Interviewer: How does a nanobody hold a surface that pairs a greasy helix with tyrosines, exposed backbone and scattered charges? The target is a PD(D/E)XK endonuclease domain-containing protein.

Its sequence is: MAHETAKVGAVSEQLAVAILMANGWDVNIPVAVEAYDLIAEDPEDKRLKRIQVKTVKVRKDAGNKGQLVIKGVKSSGKVYTEDEAHYLAGLYGTYLFLVPNTGQTEYAAKDATQACKKWRTLTLDKRN

The starting nanobody is: QVQLVESGGGSVQAGGSLRLSCVASGDINLIFLMGWFRQAPGKEREGVAALIPFNGRTYYADSVKGRFTVSLDNAKNTVYLQMNSLKPEDTALYYCAAVGPGVKNVYDPDEYDYWGQGTQVTVSA

The predicted pose of the binder on its target:
């Protein structure tokens, strides 16, 4: 209550958009604002994709220490269905992992090296 | 894995200036936010200033606002803290810190993952 709090969450979403655009995606933000919902044209197949932006979590428990996790659930606890999102876009530093949504509650990689191998990975180029 | 190395500390009389530097190396793509913290003897570590490299947004604690300036040299992966109008109360060990996205309070040291070893600033009356 007495702590001064500075929120930076909106900048994280802006970073995800910048990464997508730097990698040739044509990003559209819906007129009816819903957090983390982007519709973007994928440069590889020229199809529109619904994208939910997530922050990658890093597990700290001894059995799973260092594991990267992207949650596939809404604040309600329900999964994003395949009709709601094509990708969960996990923001990890300035890396963006595009995880195909298969209706799971979470998606994991044992470390960043495995994440880059198993998921399409976008980074900022020389430009933002 | 990110390494942070501070430099530029020293002794100065009240009213003087110092410029601290923090060089980031390793996987700098992991950095979303860089911050300066300080710890005076017998006190808790406190946030002083912070900067988001992606868009240049800066944050300052009330106690240093108008006196300290944080800036970034992207080509050198270096963040600076220009400290002007120094007071004896600014005497502390100054730390550079960094963290990925998802931070809620830029002044909270518990939210930062990467830390330098610190550089001493001493301001005499």
């Amino acid at each position: 209550m007495a702590h001064e709090t500075a929120k930076v969450g909106a900048v994280s979403e802006q970073l995800a958009v910048a990464i997508l655009m730097a990698n040739g995606w044509d990003v559209n933000i819906p007129v009816a604002v819903e957090a983390y919902d982007l519709i973007a044209e994928d440069p590889e197949d020229k199809r529109l994709k619904r994208i939910q932006v997530k922050t990658v979590k890093v597990r700290k428990d001894a059995g799973n220490k260092g594991q990267l996790v992207i949650k596939g659930v809404k604040s309600s606890g329900k999964v994003y269905t395949e009709d709601e999102a094509h990708y969960l876009a996990g923001l990890y530093g300035t890396y963006l992992f595009l995880v195909p949504n298969t209706g799971q509650t979470e998606y994991a990689a044992k470390d960043a090296t495995q994440a880059c191998k198993k998921w399409r990975t976008l980074t900022l180029d020389k430009r933002n | 894995q990110v390494q942070l190395v501070e430099s530029g500390g020293g002794s100065v009389q009240a009213g003087g200036s110092l410029r601290l530097s923090c060089v980031a190396s390793g996987d700098i793509n992991l950095i979303f936010l860089m911050g300066w913290f300080r710890q005076a003897p017998g006190k808790e570590r406190e946030g002083v200033a912070a900067l988001i490299p992606f868009n240049g947004r800066t944050y300052y604690a009330d106690s240093v606002k108008g006196r300290f300036t944080v800036s970034l040299d992207n080509a050198k992966n270096t963040v600076y803290l220009q400290m002007n109008s120094l007071k004896p109360e600014d005497t502390a060990l100054y730390y550079c810190a960094a963290v990925g996205p998802g931070v809620k309070n830029v002044y909270d040291p518990d939210e930062y993952d990467y830390w330098g070893q610190g550089t001493q600033v001493t301001v005499s009356a």

Designer: It has to cover hydrophobic side chains without stranding polar groups. Every structure and outcome here is computed, and none is measured. Numbering runs sequentially along each chain, with no antibody scheme.

At the start, the binder's Phe32, Ile52 and Phe54 lie against the target's helix around Val11. Binder residues Asp27, Asn29 and Leu30 meet the target's Tyr92 to Tyr95 stretch. Each mutant is compared with the template, the best design so far.

Interviewer: Take I31S/F54L. The binder's Ile31 in CDR1 grazes the target's Thr94, while Phe54 in CDR2 covers Val11, Gln14, Leu15 and Ala18. What happens?

Designer: It is predicted to bind worse, with no reliable pose. Leucine may cover that helical patch less fully than a ring, but serine could also disturb CDR1.

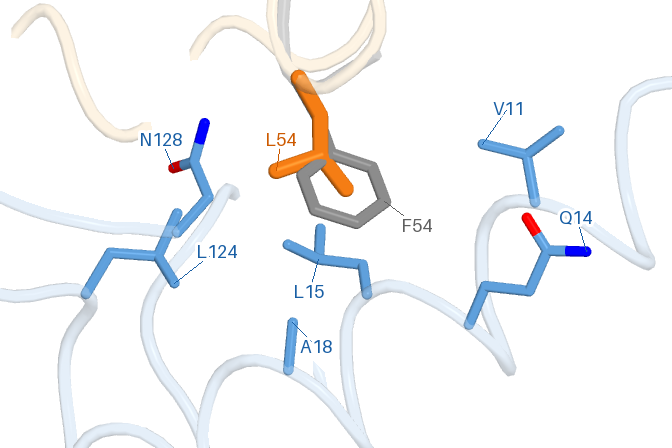
F54L overlaid on the template's pose near target Val11, Gln14, Leu15 and Ala18, with the old side chain gray, the new one orange and target residues blue. Only one of the repeated predictions is pictured each time, with dashes for its possible hydrogen bonds; the text follows the consensus of the predictions, so the two can differ.

Interviewer: What about I31V/F32W? Beside Ile31, the binder's Phe32 rests on the target's Val8, Val11, Ser12 and Leu15.

Designer: That is a predicted loss, and the docking becomes uncertain. Tryptophan may be too bulky for the space, though the valine could contribute.

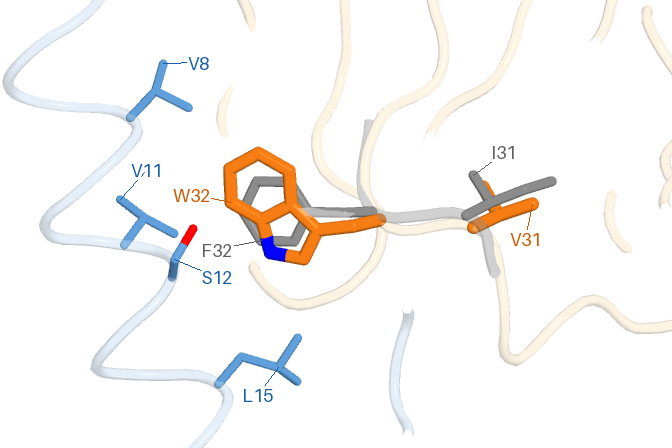
F32W and I31V with target Val8, Val11, Ser12 and Leu15.

Interviewer: In N29Q/Y59R, the binder's Asn29 starts out hydrogen-bonded to the target's Thr94 and against Tyr95. Tyr59, in CDR2, leans on target Val8.

Designer: The pair is predicted to bind worse, and no trustworthy complex emerges. A longer amide might fit poorly, or arginine might bring unwelcome charge near the target's Lys7.

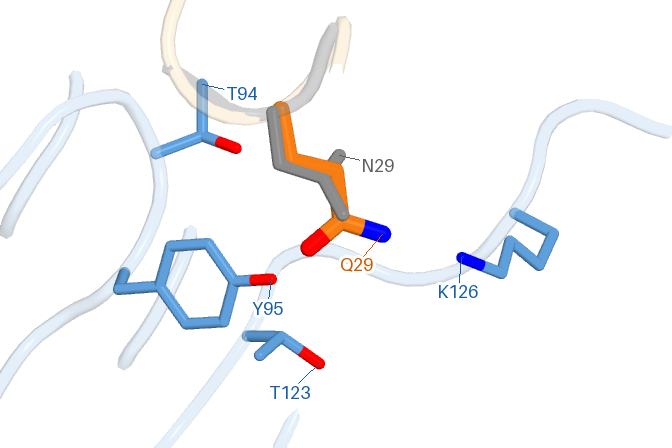
N29Q with target Thr94, Tyr95 and Thr123.

Interviewer: And Y59G alone, removing the ring that touches the target's Val8?

Designer: A predicted loss, without a dependable pose. Glycine offers no side chain to cover the valine and may also loosen the binder's backbone.

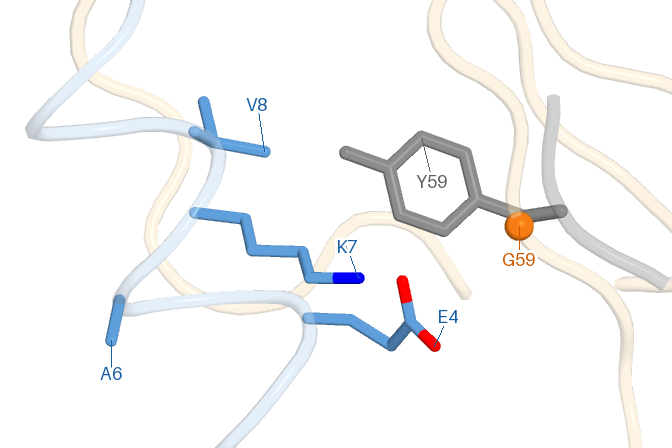
Y59G with target Glu4, Ala6, Lys7 and Val8.

Interviewer: V103P changes a CDR3 valine that only brushes the target's Val8. How does it fare?

Designer: It is predicted to bind worse, and its placement is unclear. So slight a contact explains little; proline may change the loop's shape.

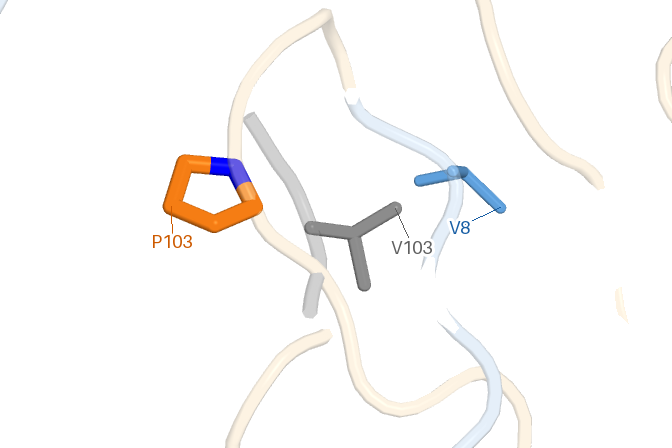
V103P overlaid on the template's pose near target Val8.

Interviewer: F32Y/F54H makes both of the binder's helix-facing rings more polar, one over Val8 to Leu15 and the other over Val11 to Ala18.

Designer: The result is a predicted loss, with no convincing pose. Burying a hydroxyl or an imidazole against hydrocarbon costs hydration, which could count against either swap.

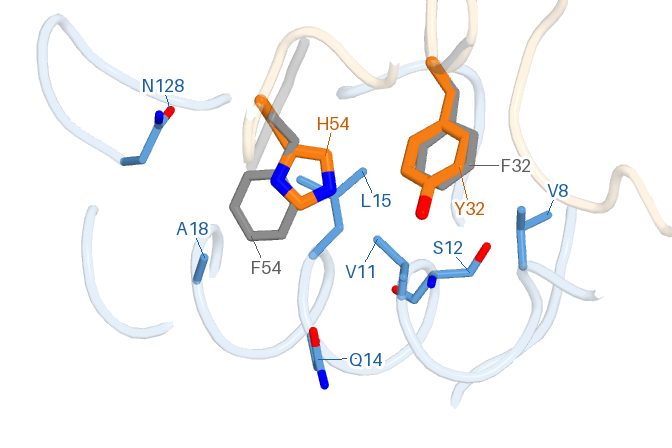
F54H and F32Y overlaid on the template's pose near target Val8, Val11, Leu15 and Ala18.

Interviewer: What of F54Y/R57I? Phe54 has that same helical patch, and the binder's Arg57 in CDR2 just reaches target Val11.

Designer: This mutant is predicted to bind worse, and it finds no settled position. The added hydroxyl may lack a partner, but I cannot separate that from the isoleucine's effect.

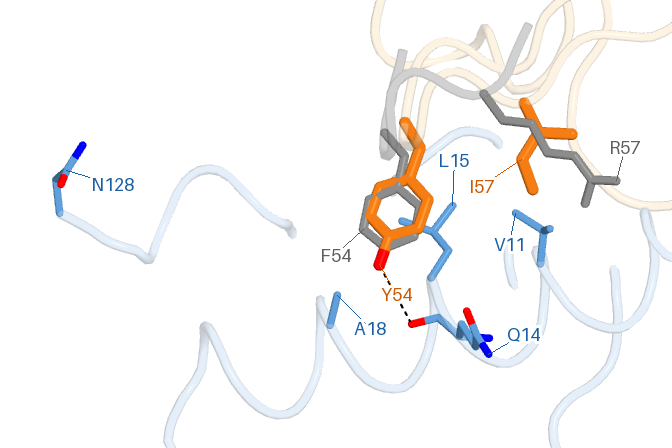
F54Y and R57I with target Val11, Gln14, Leu15 and Ala18.

Interviewer: G100A/V103P is all CDR3. Gly100 has no steady contact, and Val103 skims the target's Val8.

Designer: It brings a predicted gain and becomes the template. Ala100 touches the target's Tyr92 and forms a backbone-to-backbone hydrogen bond with Gly93, while Pro103 still skims Val8. The binder's Pro101 also reaches Tyr92, and Phe32 reaches Gly93. Phe32 gives up Ser12, Phe54 gives up Val11, and Tyr59 leaves Val8.

Since the proline alone is a predicted loss, the alanine makes the difference here, perhaps by helping the loop settle against the target's backbone.

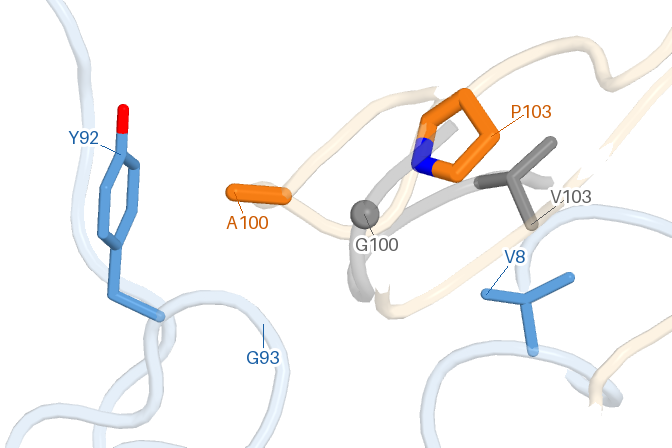
G100A and V103P with target Val8, Tyr92 and Gly93.

Interviewer: On this template, the binder's Arg57 lightly touches the target's Lys7 and Val11. What does R57N do?

Designer: It is predicted to bind far better, and the swap is carried forward. Asn57 merely grazes Val11, so new contacts don't explain it. Removing a long, positive side chain near Lys7 may relieve repulsion. Isoleucine removes that charge too, but its pairing with F54Y could mask any benefit.

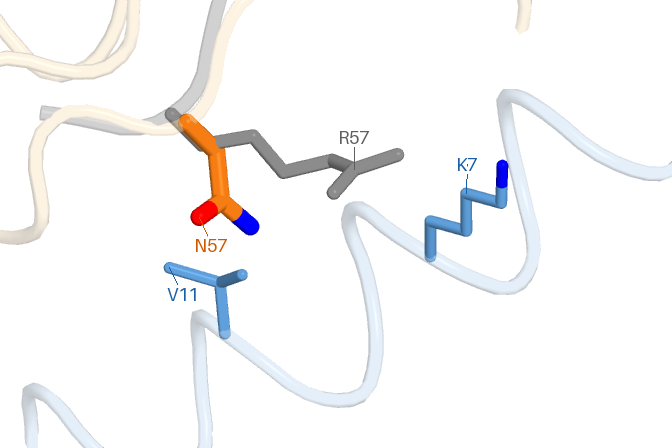
R57N with target Lys7 and Val11.

Interviewer: Consider A100G/K104D. The binder's Ala100 contacts target Tyr92 and Gly93, and Lys104 in CDR3 sits at the edge of target Thr5.

Designer: A predicted gain, making this the template. Gly100 loses the Tyr92 contact but keeps the backbone bond to Gly93, so that bond needs no methyl group here. Asp104 lies loosely by the target's Thr5, Ala6 and Lys7.

Elsewhere, the binder's Asp113 forms a salt bridge with Lys60, Tyr114 hydrogen-bonds to Tyr92, and Ile52 reaches Val8. Asn55 lets go of Val11, and Tyr59 of Glu4. A negative charge plausibly suits the neighborhood of Lys7, though neither swap is isolated.

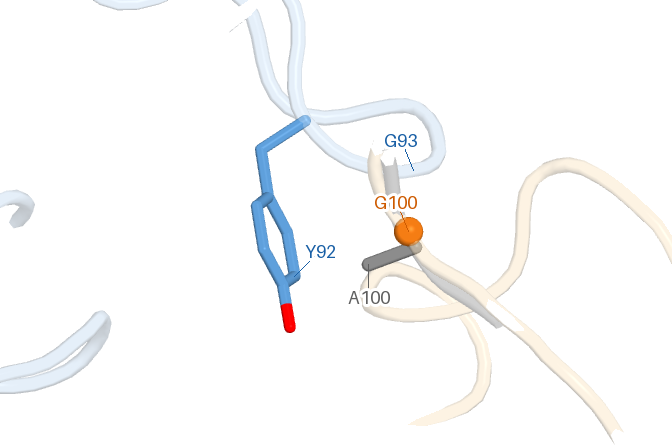
A100G with target Tyr92 and Gly93.

Interviewer: How about D27L/F54N? The binder's Asp27 in CDR1 hydrogen-bonds to and lies against the target's Tyr95. Phe54 now spans Val11, Gln14, Leu15, Ala18 and Leu124.

Designer: The predicted loss is large, and no credible pose remains. Leucine's side chain cannot make the hydrogen bond, and asparagine is small and polar for a mostly greasy patch. Either could be responsible.

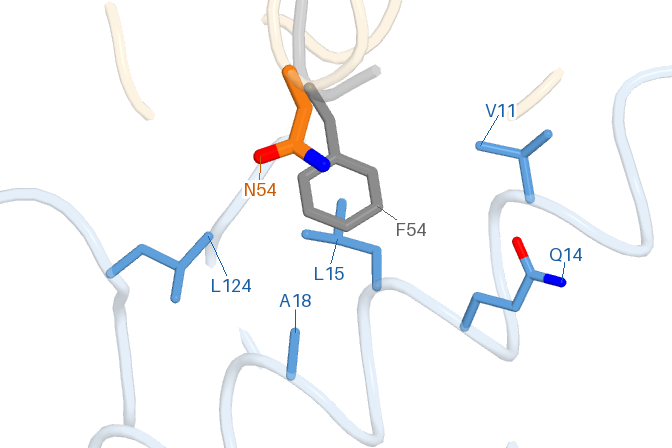
F54N with target Val11, Gln14, Leu15, Ala18 and Leu124.

Interviewer: F32I keeps a hydrophobic side chain where the binder's ring touches the target's Val8, Val11, Leu15 and Gly93.

Designer: It is predicted to bind far worse, with its docking unresolved. This swap stands alone, so hydrophobicity is apparently not enough. A shorter, branched side chain probably cannot bridge the helix and Gly93 as the flat ring does.

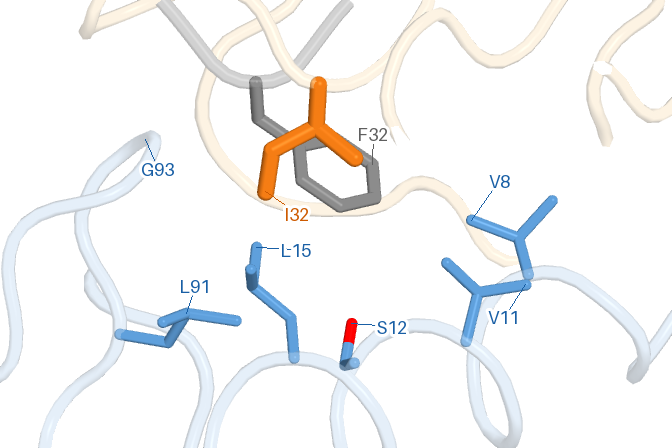
F32I with target Val8, Val11, Leu15 and Gly93.

Interviewer: D27S/N29D moves the charge along CDR1. Asp27 holds the target's Tyr95, while Asn29 bonds to Thr94 and touches Tyr95 and Thr123.

Designer: That gives a large predicted loss. Ser27 makes no lasting contact. Asp29 retains backbone bonds to Thr94 and contact with Tyr95, but not Thr123. Serine may be too short to reach the tyrosine, and a charge may suit position 29 poorly.

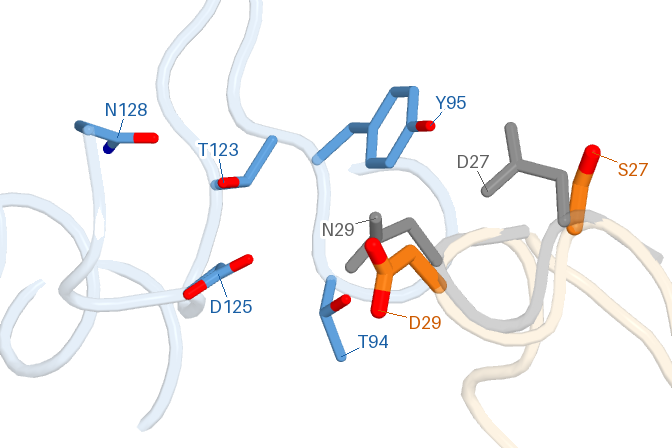
N29D and D27S with target Thr94, Tyr95, Thr123 and Asp125.

Interviewer: In L30F/I52T, the binder's Leu30 lies against the target's Tyr92 and Tyr95, and Ile52 against Val8 and Val11. What is the outcome?

Designer: The mutant is predicted to bind far worse. Phe30 keeps both tyrosines and adds the target's Ala112, while Thr52 keeps only Val11. The binder's Phe32, Asn55 and Asn57 pick up helix contacts, but Asp27 no longer rests on Tyr95, nor Asn29 on Thr123. The larger ring may displace CDR1, or threonine may cover the valines poorly. Added contacts need not mean a better fit.

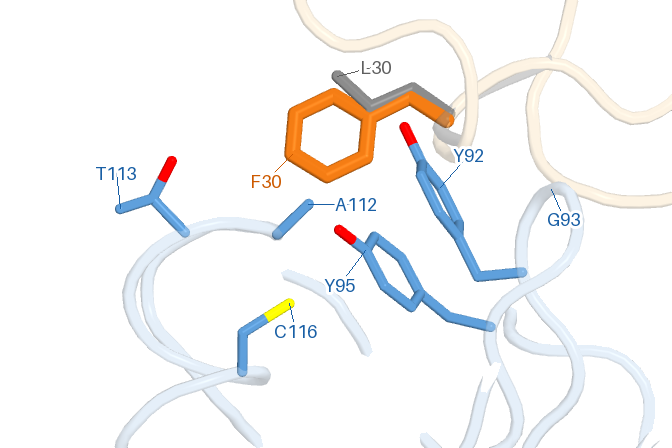
L30F with target Tyr92, Gly93, Tyr95 and Ala112.

Interviewer: And N29F/D113E? The binder's Asn29 meets the target's Thr94, Tyr95 and Thr123, and Asp113 in CDR3 pairs with Lys60.

Designer: A large predicted loss follows. Glu113 keeps the salt bridge, and Phe29 keeps backbone bonds to Thr94 while touching Tyr92 and Tyr95. The binder's Phe32 and Pro101 gain contacts, but Asp27 and Leu30 both lose Tyr95. I suspect the new ring crowds out its neighbors, although the glutamate cannot be cleared.

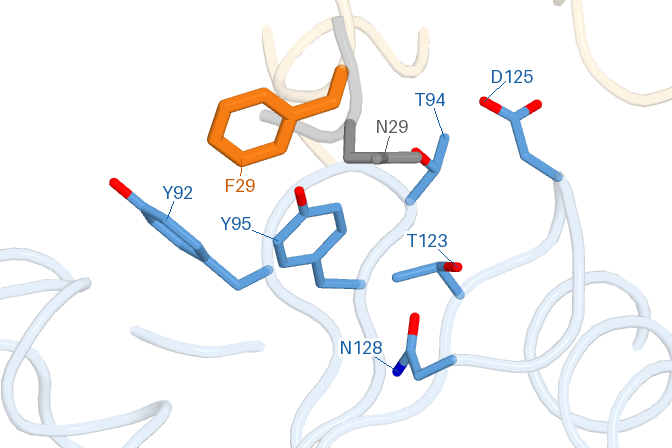
N29F with target Tyr92, Thr94, Tyr95 and Thr123.

Interviewer: F32Q puts an amide where the binder's ring meets the target's Val8, Val11, Leu15 and Gly93.

Designer: It is predicted to bind far worse. Gln32 touches Leu15 and Gly93 and hydrogen-bonds to the Gly93 backbone, but loses both valines. The new bond seemingly cannot repay the lost hydrophobic cover.

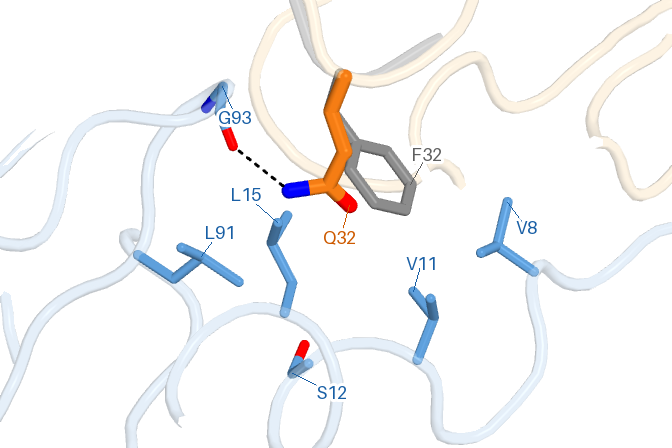
F32Q with target Val8, Val11, Leu15 and Gly93.

Interviewer: Which design comes out best overall?

Designer: The template carrying R57N/V103P/K104D, with position 100 back to glycine. It is predicted to bind far better than the start, with a confidently modelled interface.

Its sequence is: QVQLVESGGGSVQAGGSLRLSCVASGDINLIFLMGWFRQAPGKEREGVAALIPFNGNTYYADSVKGRFTVSLDNAKNTVYLQMNSLKPEDTALYYCAAVGPGPDNVYDPDEYDYWGQGTQVTVSA

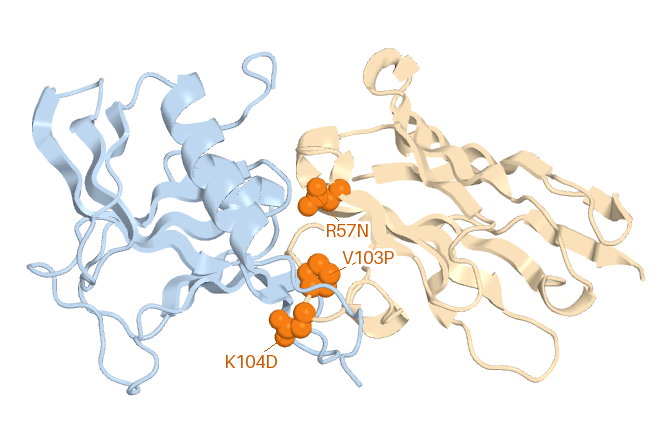
The final complex, with the target pale blue, the binder pale orange and side chains that differ from the start as orange spheres.

Interviewer: So what does this target want from a binder?

Designer: The predictions favor hydrophobic cover on the helix, from the binder's Phe32, Ile52, Phe54 and Tyr59. The evidence is clearest for the rings at 32 and 59, since 52 and 54 change only alongside other swaps. Around the target's Thr94 and Tyr95, they favor keeping Asp27 and Asn29 for hydrogen bonds, with a modestly sized Leu30 alongside.

In CDR3, the favored arrangement has Gly100 bonded to the target's Gly93 backbone, Pro101 against Val58 and Tyr92, Tyr114 bonded to Tyr92, and an acid at 113 facing Lys60. Near the target's Lys7, the predictions prefer neutral Asn57 and, less certainly, acidic Asp104.

They argue against positive charge beside that lysine, smaller or more polar replacements for the helix-facing rings, and extra bulk in CDR1. Pro103 belongs to the best design, but on its own it is a predicted loss, so its value depends on its surroundings.